# Swaps in a minibinder against TonB

The target is the energy transducer TonB from Sphingomonas, possibly a single domain of it.

Target sequence: GGWRTTGGGGITDADYPRAALNAGASGTVGLRFVVGVNGRVSSCTVTRSSGNRDLDETTCKLIRKRFRYVPSKDAAGRPYADTVTGEHRWDLYERPDGE

Starting binder: MEREAVERFLAELRRRGIEILEAEFRRRPDEGLYDISLVARGRTPEPIRIQIIFARSPDGRSSFQLPSSRPLPPEMKETIEEALREAGLR

Predicted structure:
Amino acid sequence: GGWRTTGGGGITDADYPRAALNAGASGTVGLRFVVGVNGRVSSCTVTRSSGNRDLDETTCKLIRKRFRYVPSKDAAGRPYADTVTGEHRWDLYERPDGE
Amino acid sequence: MEREAVERFLAELRRRGIEILEAEFRRRPDEGLYDISLVARGRTPEPIRIQIIFARSPDGRSSFQLPSSRPLPPEMKETIEEALREAGLR
């Protein structure tokens, strides 16, 4: 069967790149990455830019570093490297009451 | 609670014609993340595995990740995002 989440890894709001925050930048990074046989990400490619280089580069960096999966397995139960399509959206919003 | 909002989200997806074959909601406290895992079917017979991972900060930042087993059709992606908003998750 295909890959599954282990419940580990992810990108949090604390990871927002400082330069992108200072510039008020937001956007969606389109991605393709490979879940290796050990459940870790072996490569990550930006397939669609958010329009901000810091957001793009940070997204793939963190995916390679942090994302964990149960790898895809063939009919004999052996793991194999498999491709995941994805996207990550970096949002900024204003709170009610102006701050 | 967020569980009720996830139930509303799933109901909204069904109303919009998405068949939900499997759904799991998990809060990931060590990472401050919410994780909704779906196996869903839209207009084509092949199911798609979709993972929706998000976090929100009180200081106005948020993140949103949408891994899937294959590229989501644009209408399905739009439907998911709209349903999240309708359910109050986004």

Every structure and outcome here is a computer prediction, and none is a laboratory measurement.

## The binder's fourth strand and its surroundings

Design 1, Gln65→Leu, is predicted to be strongly favorable for binding. The starting binder has no reliable placement on the target, whereas Leu65, on the binder's fourth strand, settles against the target's Phe67 and His88. These rings probably suit a hydrocarbon side chain better than a polar amide. This design becomes the baseline.

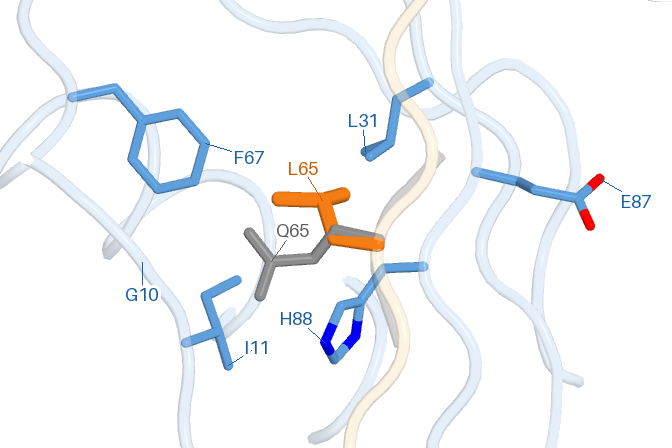
Gln65→Leu beside the target's Phe67 and His88, with the old side chain in gray, the new one in orange and target residues in blue. Each close-up shows one of several predicted models, with close polar atoms joined by dashes; a bond that most other predictions lack is treated as absent in the text.

For design 2, Ser69→Leu, predicted affinity falls far below the baseline. Ser69, in the loop after that strand, only grazes the target's Trp3 and Thr83. With leucine the complex is no longer well defined, perhaps because there is little room here.

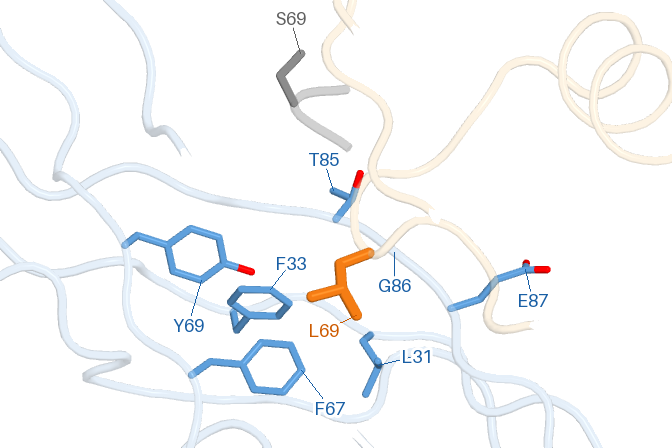
Ser69→Leu laid onto the baseline pose, near the target's Phe33, Tyr69 and Thr85.

Design 3, Leu66→Glu, has much lower modelled affinity than the baseline. Leu66 pairs backbone to backbone with the target's Glu87. Glutamate could in principle keep that pairing, but no dependable arrangement emerges. Repulsion from Glu87 or a weakened binder strand could be responsible.

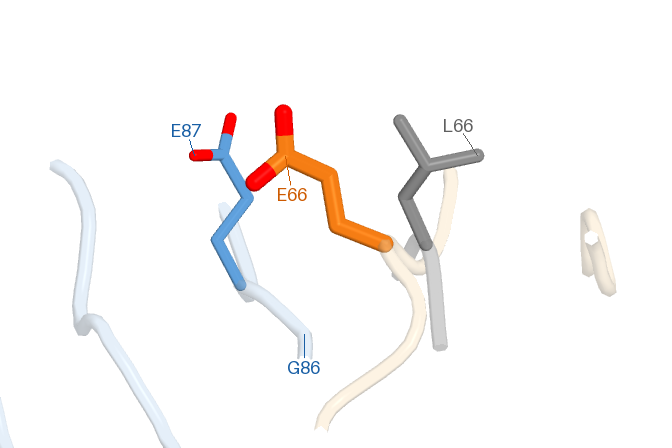
Leu66→Glu laid onto the baseline pose, beside the target's Gly86 and Glu87.

Introduced in design 4, Gln51→Val severely compromises predicted affinity. Gln51, on the binder's third strand, rests against the target's Trp3 and hydrogen-bonds to its Thr5 and Tyr69. Valine has neither the reach nor the polar tip for those bonds, which may explain why the docking becomes uncertain.

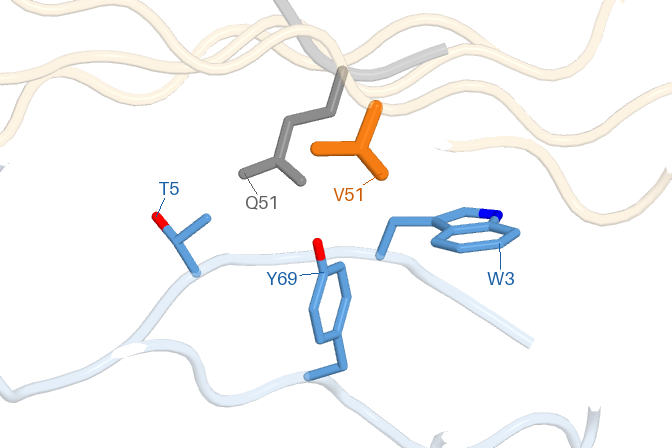
Gln51→Val with the target's Trp3, Thr5 and Tyr69.

In predicted binding, design 5, Phe64→Glu, is badly impaired. Phe64 lies against the target's Arg89 and pairs with its backbone. Glutamate might seem a natural partner for arginine, yet it yields no settled complex. The broad aromatic surface appears to matter more than an opposite charge.

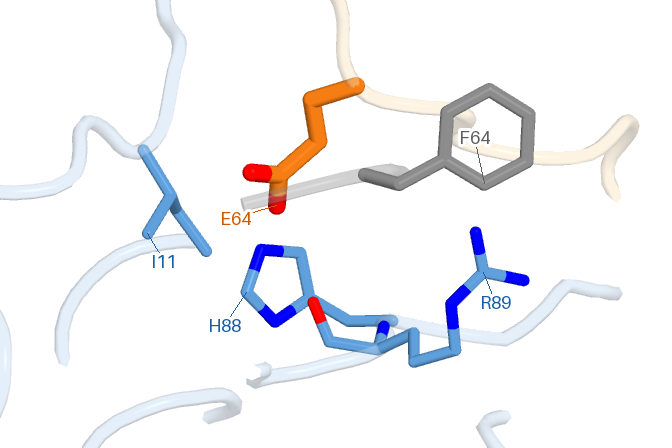
Phe64→Glu laid onto the baseline pose, near the target's His88 and Arg89.

After Ser69→Asn, design 6, the modelled interface is plausibly less stable. Asparagine meets the target's Trp3 more fully than serine does, but the binder's Gln51 loses Trp3 and its Ser63 loses a hydrogen bond to the target's His88. Packing also shifts around the target's Ile11 and Thr12. A larger residue here seems to unsettle other contacts.

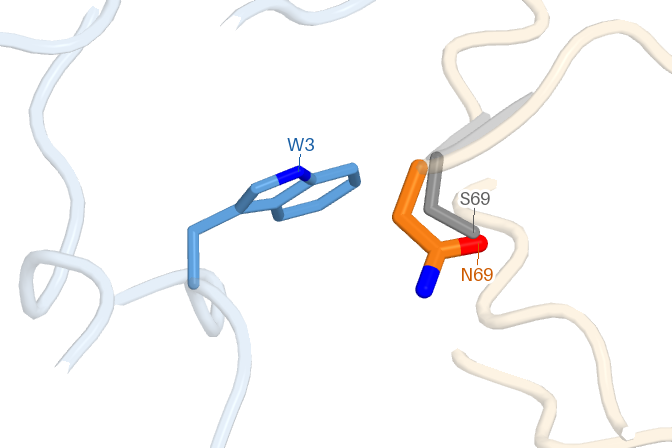
Ser69→Asn beside the target's Trp3.

## The paired strands and the binder's flanks

Design 7, Ser62→Ala, has essentially no predicted effect. Both residues pair with the backbone of the target's Asp91, and alanine adds contact with its Tyr93. The serine hydroxyl looks dispensable, but removing it brings no clear gain, so the baseline keeps Ser62.

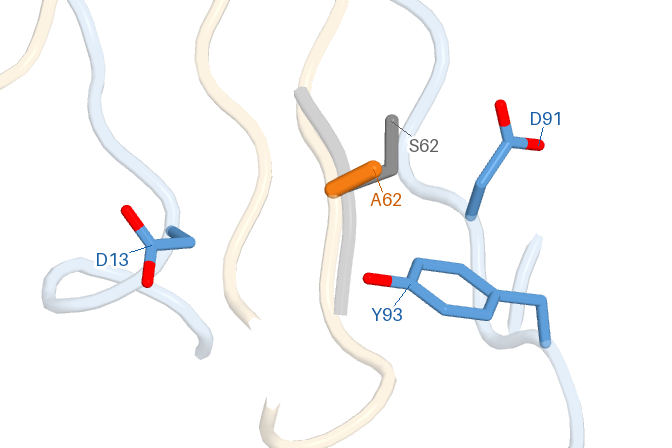
Ser62→Ala with the target's Asp91 and Tyr93.

For design 8, Leu65→Ile, computed affinity drops steeply. Leucine's fit against the target's Phe67 and His88 gives way to an unresolved complex. Isoleucine is similarly hydrophobic but branches nearer the backbone, so this site probably selects for shape as well.

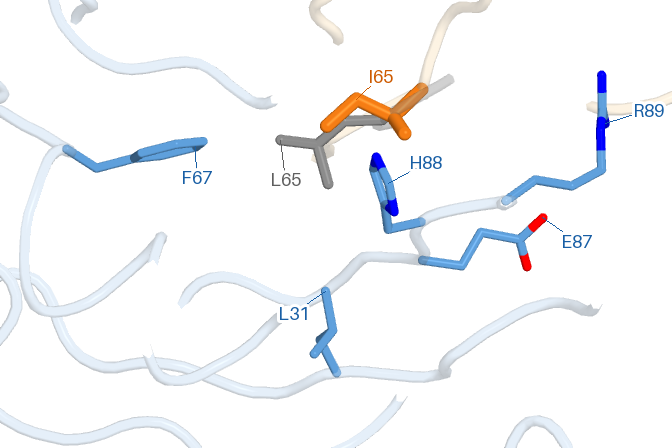
Leu65→Ile laid onto the baseline pose, near the target's Leu31, Phe67 and His88.

Design 9, Glu22→Leu, comes out lower than the baseline in predicted affinity. Neither residue, on the binder's first strand, holds a lasting contact with the target. The binder's Arg28 loses touch with the target's Gly8, but the contacts do not really explain the decline.

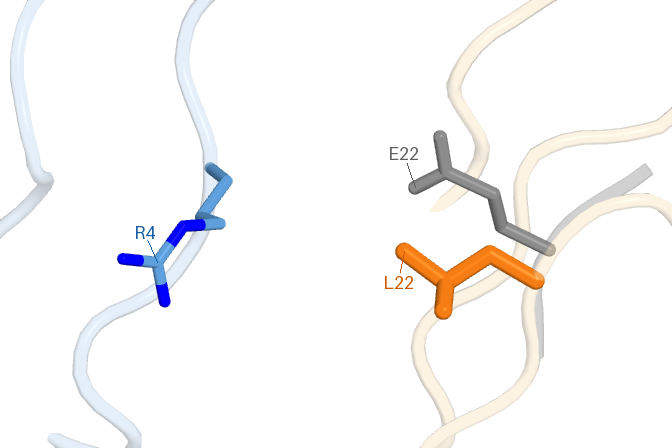
Glu22→Leu with the target's Arg4.

With Ser62→Asp, design 10, predicted affinity is roughly conserved. The backbone pairing with the target's Asp91 survives, although two negative charges now sit close together. The binder's Arg28 loses Gly8 here too, without evident cost. Position 62 seems to work mainly through its backbone, and serine stays.

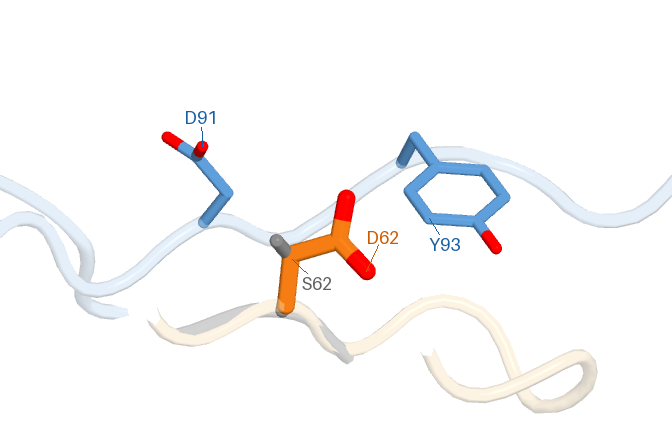
Ser62→Asp with the target's Asp91 and Tyr93.

Binding in design 11, Leu33→Arg, is predicted to be impaired. Leu33, on the binder's second strand, sits against the target's Thr12, which arginine only brushes. The binder's Ala55 picks up Thr12, but its Arg26, Arg28 and Gln51 lose their packing with the target's Gly7, Gly8 and Trp3, respectively. A compact nonpolar side chain probably seats this flank better than a long charged one.

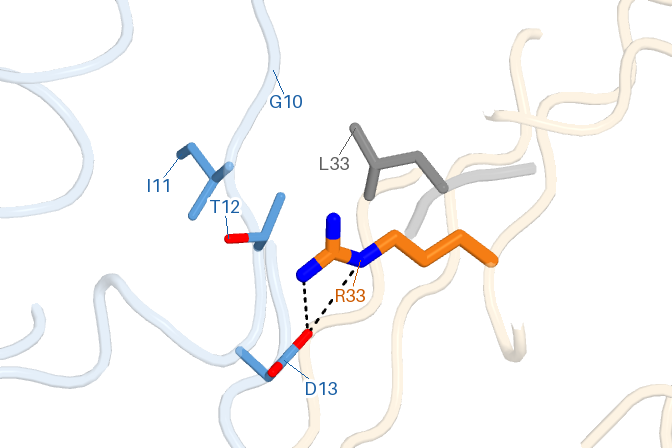
Leu33→Arg beside the target's Gly10 through Asp13.

## Around the target's Thr85 and Arg89

After Ser68→Gln, design 12, the computed interface is plausibly far less stable. Ser68 pairs with the backbone of the target's Thr85 and also hydrogen-bonds to that residue's side chain. With glutamine the binder finds no convincing position, possibly because the longer side chain cannot fit this close arrangement.

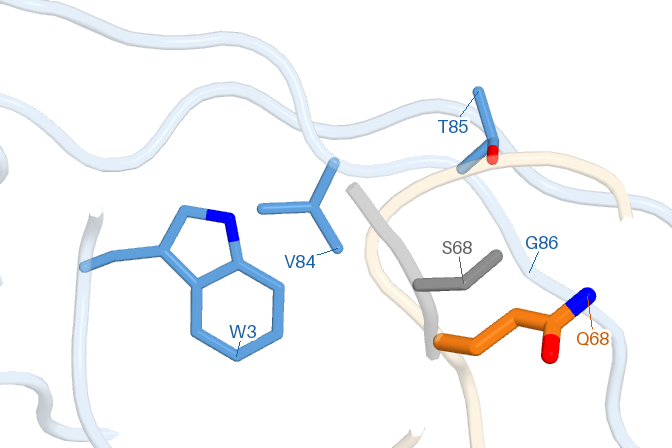
Ser68→Gln laid onto the baseline pose, near the target's Val84, Thr85 and Gly86.

Design 13, Ser69→Met, is strongly unfavorable in the prediction. Serine's light contact with the target's Trp3 and Thr83 is replaced by an ill-defined complex. Leucine, asparagine and even flexible methionine all fare worse than serine, suggesting limited space, with nonpolar bulk especially costly.

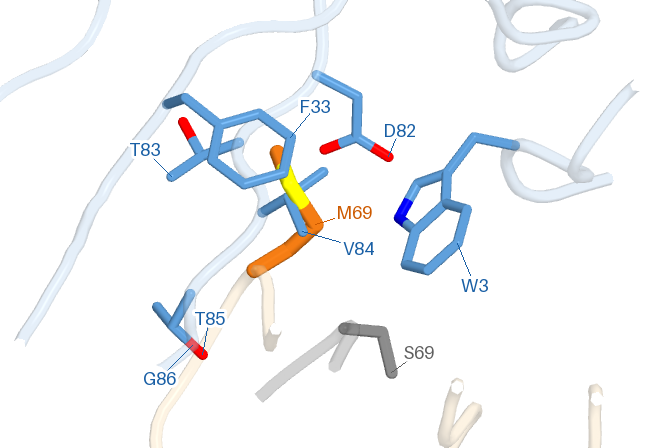
Ser69→Met laid onto the baseline pose, near the target's Trp3, Phe33 and Thr83.

For design 14, Phe64→Gln, expected affinity falls sharply. The ring that lay along the target's Arg89 is gone, and the binder's placement again becomes doubtful. Since neutral glutamine suffers as glutamate does, the missing ring is a likelier cause than charge.

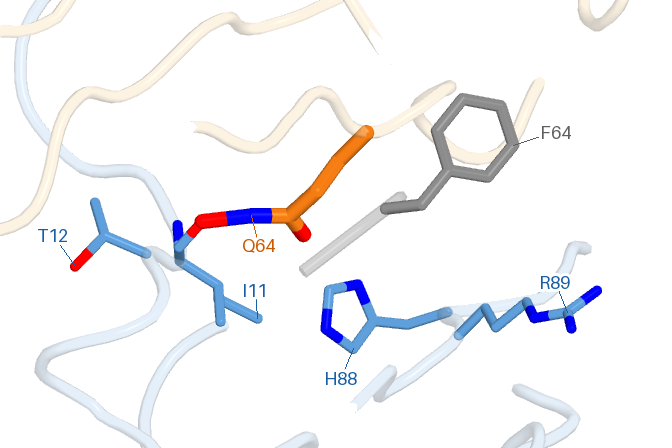
Phe64→Gln near the target's Ile11, His88 and Arg89.

Design 15, Arg90→Ser, shows much lower predicted affinity than the baseline. The binder's last residue, Arg90, forms a salt bridge with the target's Asp91 despite lying near the positive charge of the target's Arg89. Serine removes both interactions and leaves no trustworthy complex, so the attraction may outweigh the repulsion.

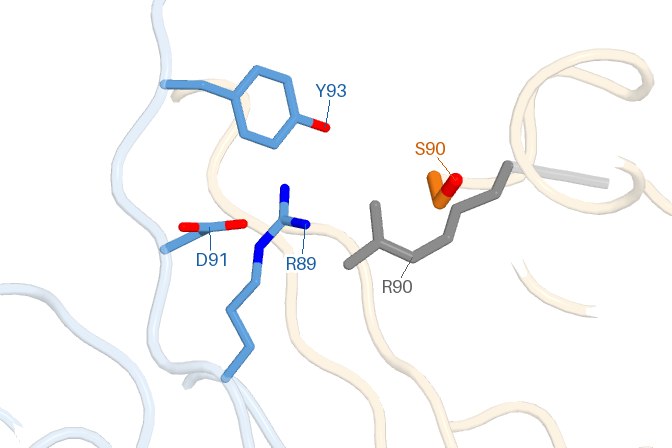
Arg90→Ser with the target's Arg89, Asp91 and Tyr93.

## The target's glycine-rich loop and paired strand

Introduced in design 16, Ile53→Tyr compromises modelled affinity. Ile53, on the binder's third strand, nestles against the target's Phe67. Tyrosine instead lies on the target's Gly10 and hydrogen-bonds to the backbone of Gly9, while the binder's Arg28 loses Gly8. The new polar contact apparently does not repay the lost hydrophobic fit.

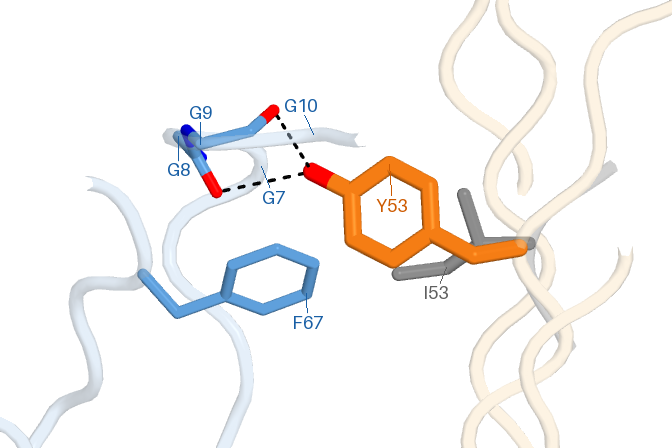
Ile53→Tyr with the target's Gly7 through Gly10 and Phe67.

In predicted binding, design 17, Pro67→Val, is greatly improved. The binder's Pro67 only skims a patch that includes the target's Trp3, Phe33 and Tyr69, whereas valine sits firmly against the target's Val84, Thr85 and Gly86. Proline lacks a backbone NH and tends to distort strands, so strand-favoring valine probably gives a more regular fit.

Elsewhere, the binder's Gln51, Ile53 and Ala55 gain packing with the target's Thr5, Gly10 and Thr12, respectively. The gain comes despite lost hydrogen bonds from the binder's Arg28 to Gly7, Gln51 to Thr5, and the Ser68 side chain to Thr85. Gln65→Leu/Pro67→Val becomes the baseline.

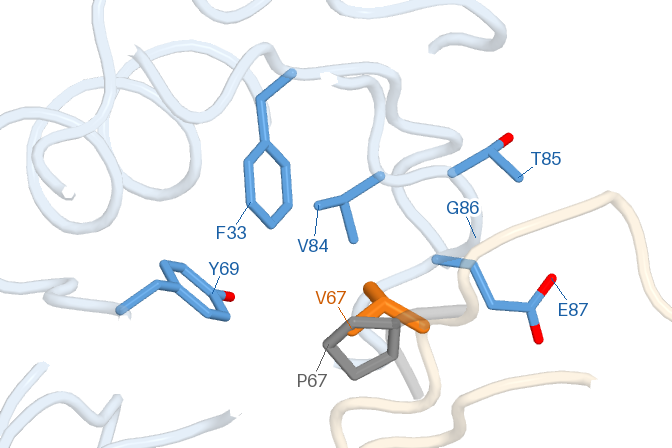
Pro67→Val with the target's Phe33, Tyr69 and Val84 through Glu87.

After Glu31→Gln, design 18, the predicted interface is plausibly as stable as before. Either residue in this binder loop makes only glancing contact with the target's Thr12, so the charge seems unimportant. A new hydrogen bond from the backbone of the binder's Pro58 to the target's Arg95 brings no clear benefit, and the swap is not kept.

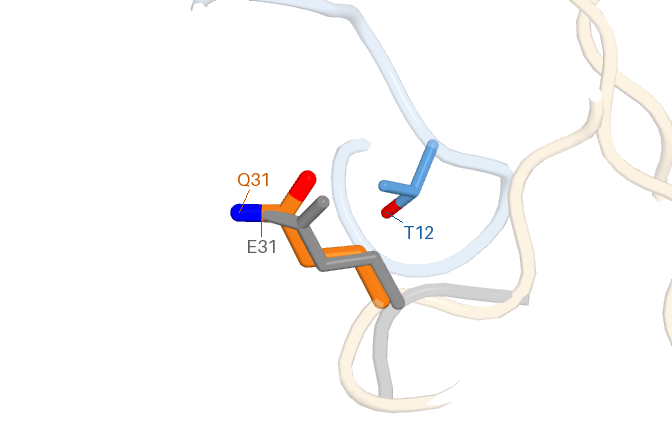
Glu31→Gln beside the target's Thr12.

Design 19, Arg70→Lys, has no appreciable effect on predicted binding. Both positively charged loop residues just brush the target's Thr85, and the binder's Ser37 gains a hydrogen bond to the target's Thr5. This peripheral position appears to accept either, and the baseline stands.

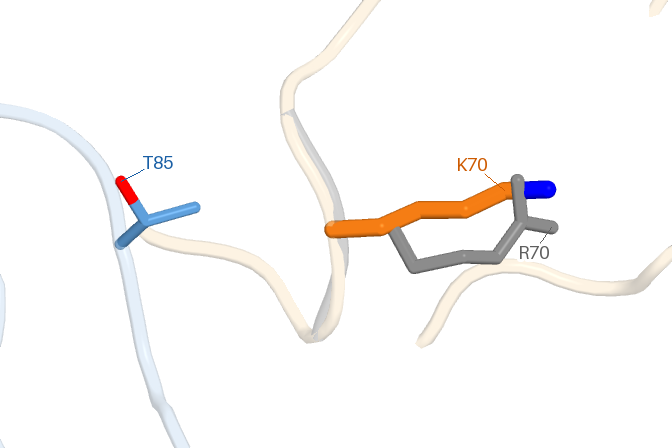
Arg70→Lys beside the target's Thr85.

## What the target favors

The best design overall is design 17, Gln65→Leu/Pro67→Val, with a confidently modelled interface and far better predicted binding than the start.

Final binder: MEREAVERFLAELRRRGIEILEAEFRRRPDEGLYDISLVARGRTPEPIRIQIIFARSPDGRSSFLLVSSRPLPPEMKETIEEALREAGLR

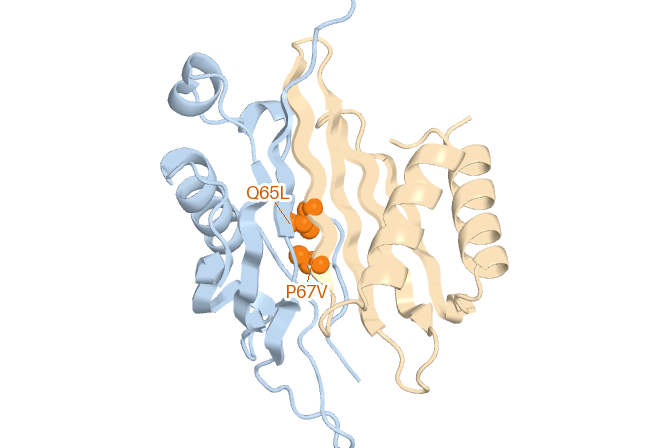
The whole final complex, with the target in pale blue, the binder in pale orange and the side chains at swapped positions 65 and 67 as orange spheres.

The predictions favor a binder that pairs a strand with the target's own. The backbones of binder residues 60, 62, 64, 66 and 68 bond to the target's Tyr93, Asp91, Arg89, Glu87 and Thr85, respectively. Along that strand, the preferred side chains are aromatic Phe64 against the target's Arg89, Leu65 against its Phe67 and His88, uncharged Leu66 opposite its Glu87, and Val67 against its Val84 through Gly86. Small serines suit binder positions 68 and 69.

Beside the strand, the models favor the binder's polar Gln51, which bonds to the target's Tyr69, and its aliphatic Leu33 and Ile53, which meet the target's Thr12 and Gly10. The binder's Glu22 and Arg90 are also worth keeping, though Glu22 makes no lasting contact and Arg90's salt bridge is not seen in the final model. Binder positions 31, 62 and 70 tolerate the swaps tried.

In the binder, the predictions argue against glutamate or glutamine at 64, glutamine or isoleucine at 65, glutamate at 66, proline at 67, and larger side chains at 68 and 69. They also disfavor arginine at 33, valine at 51 and tyrosine at 53.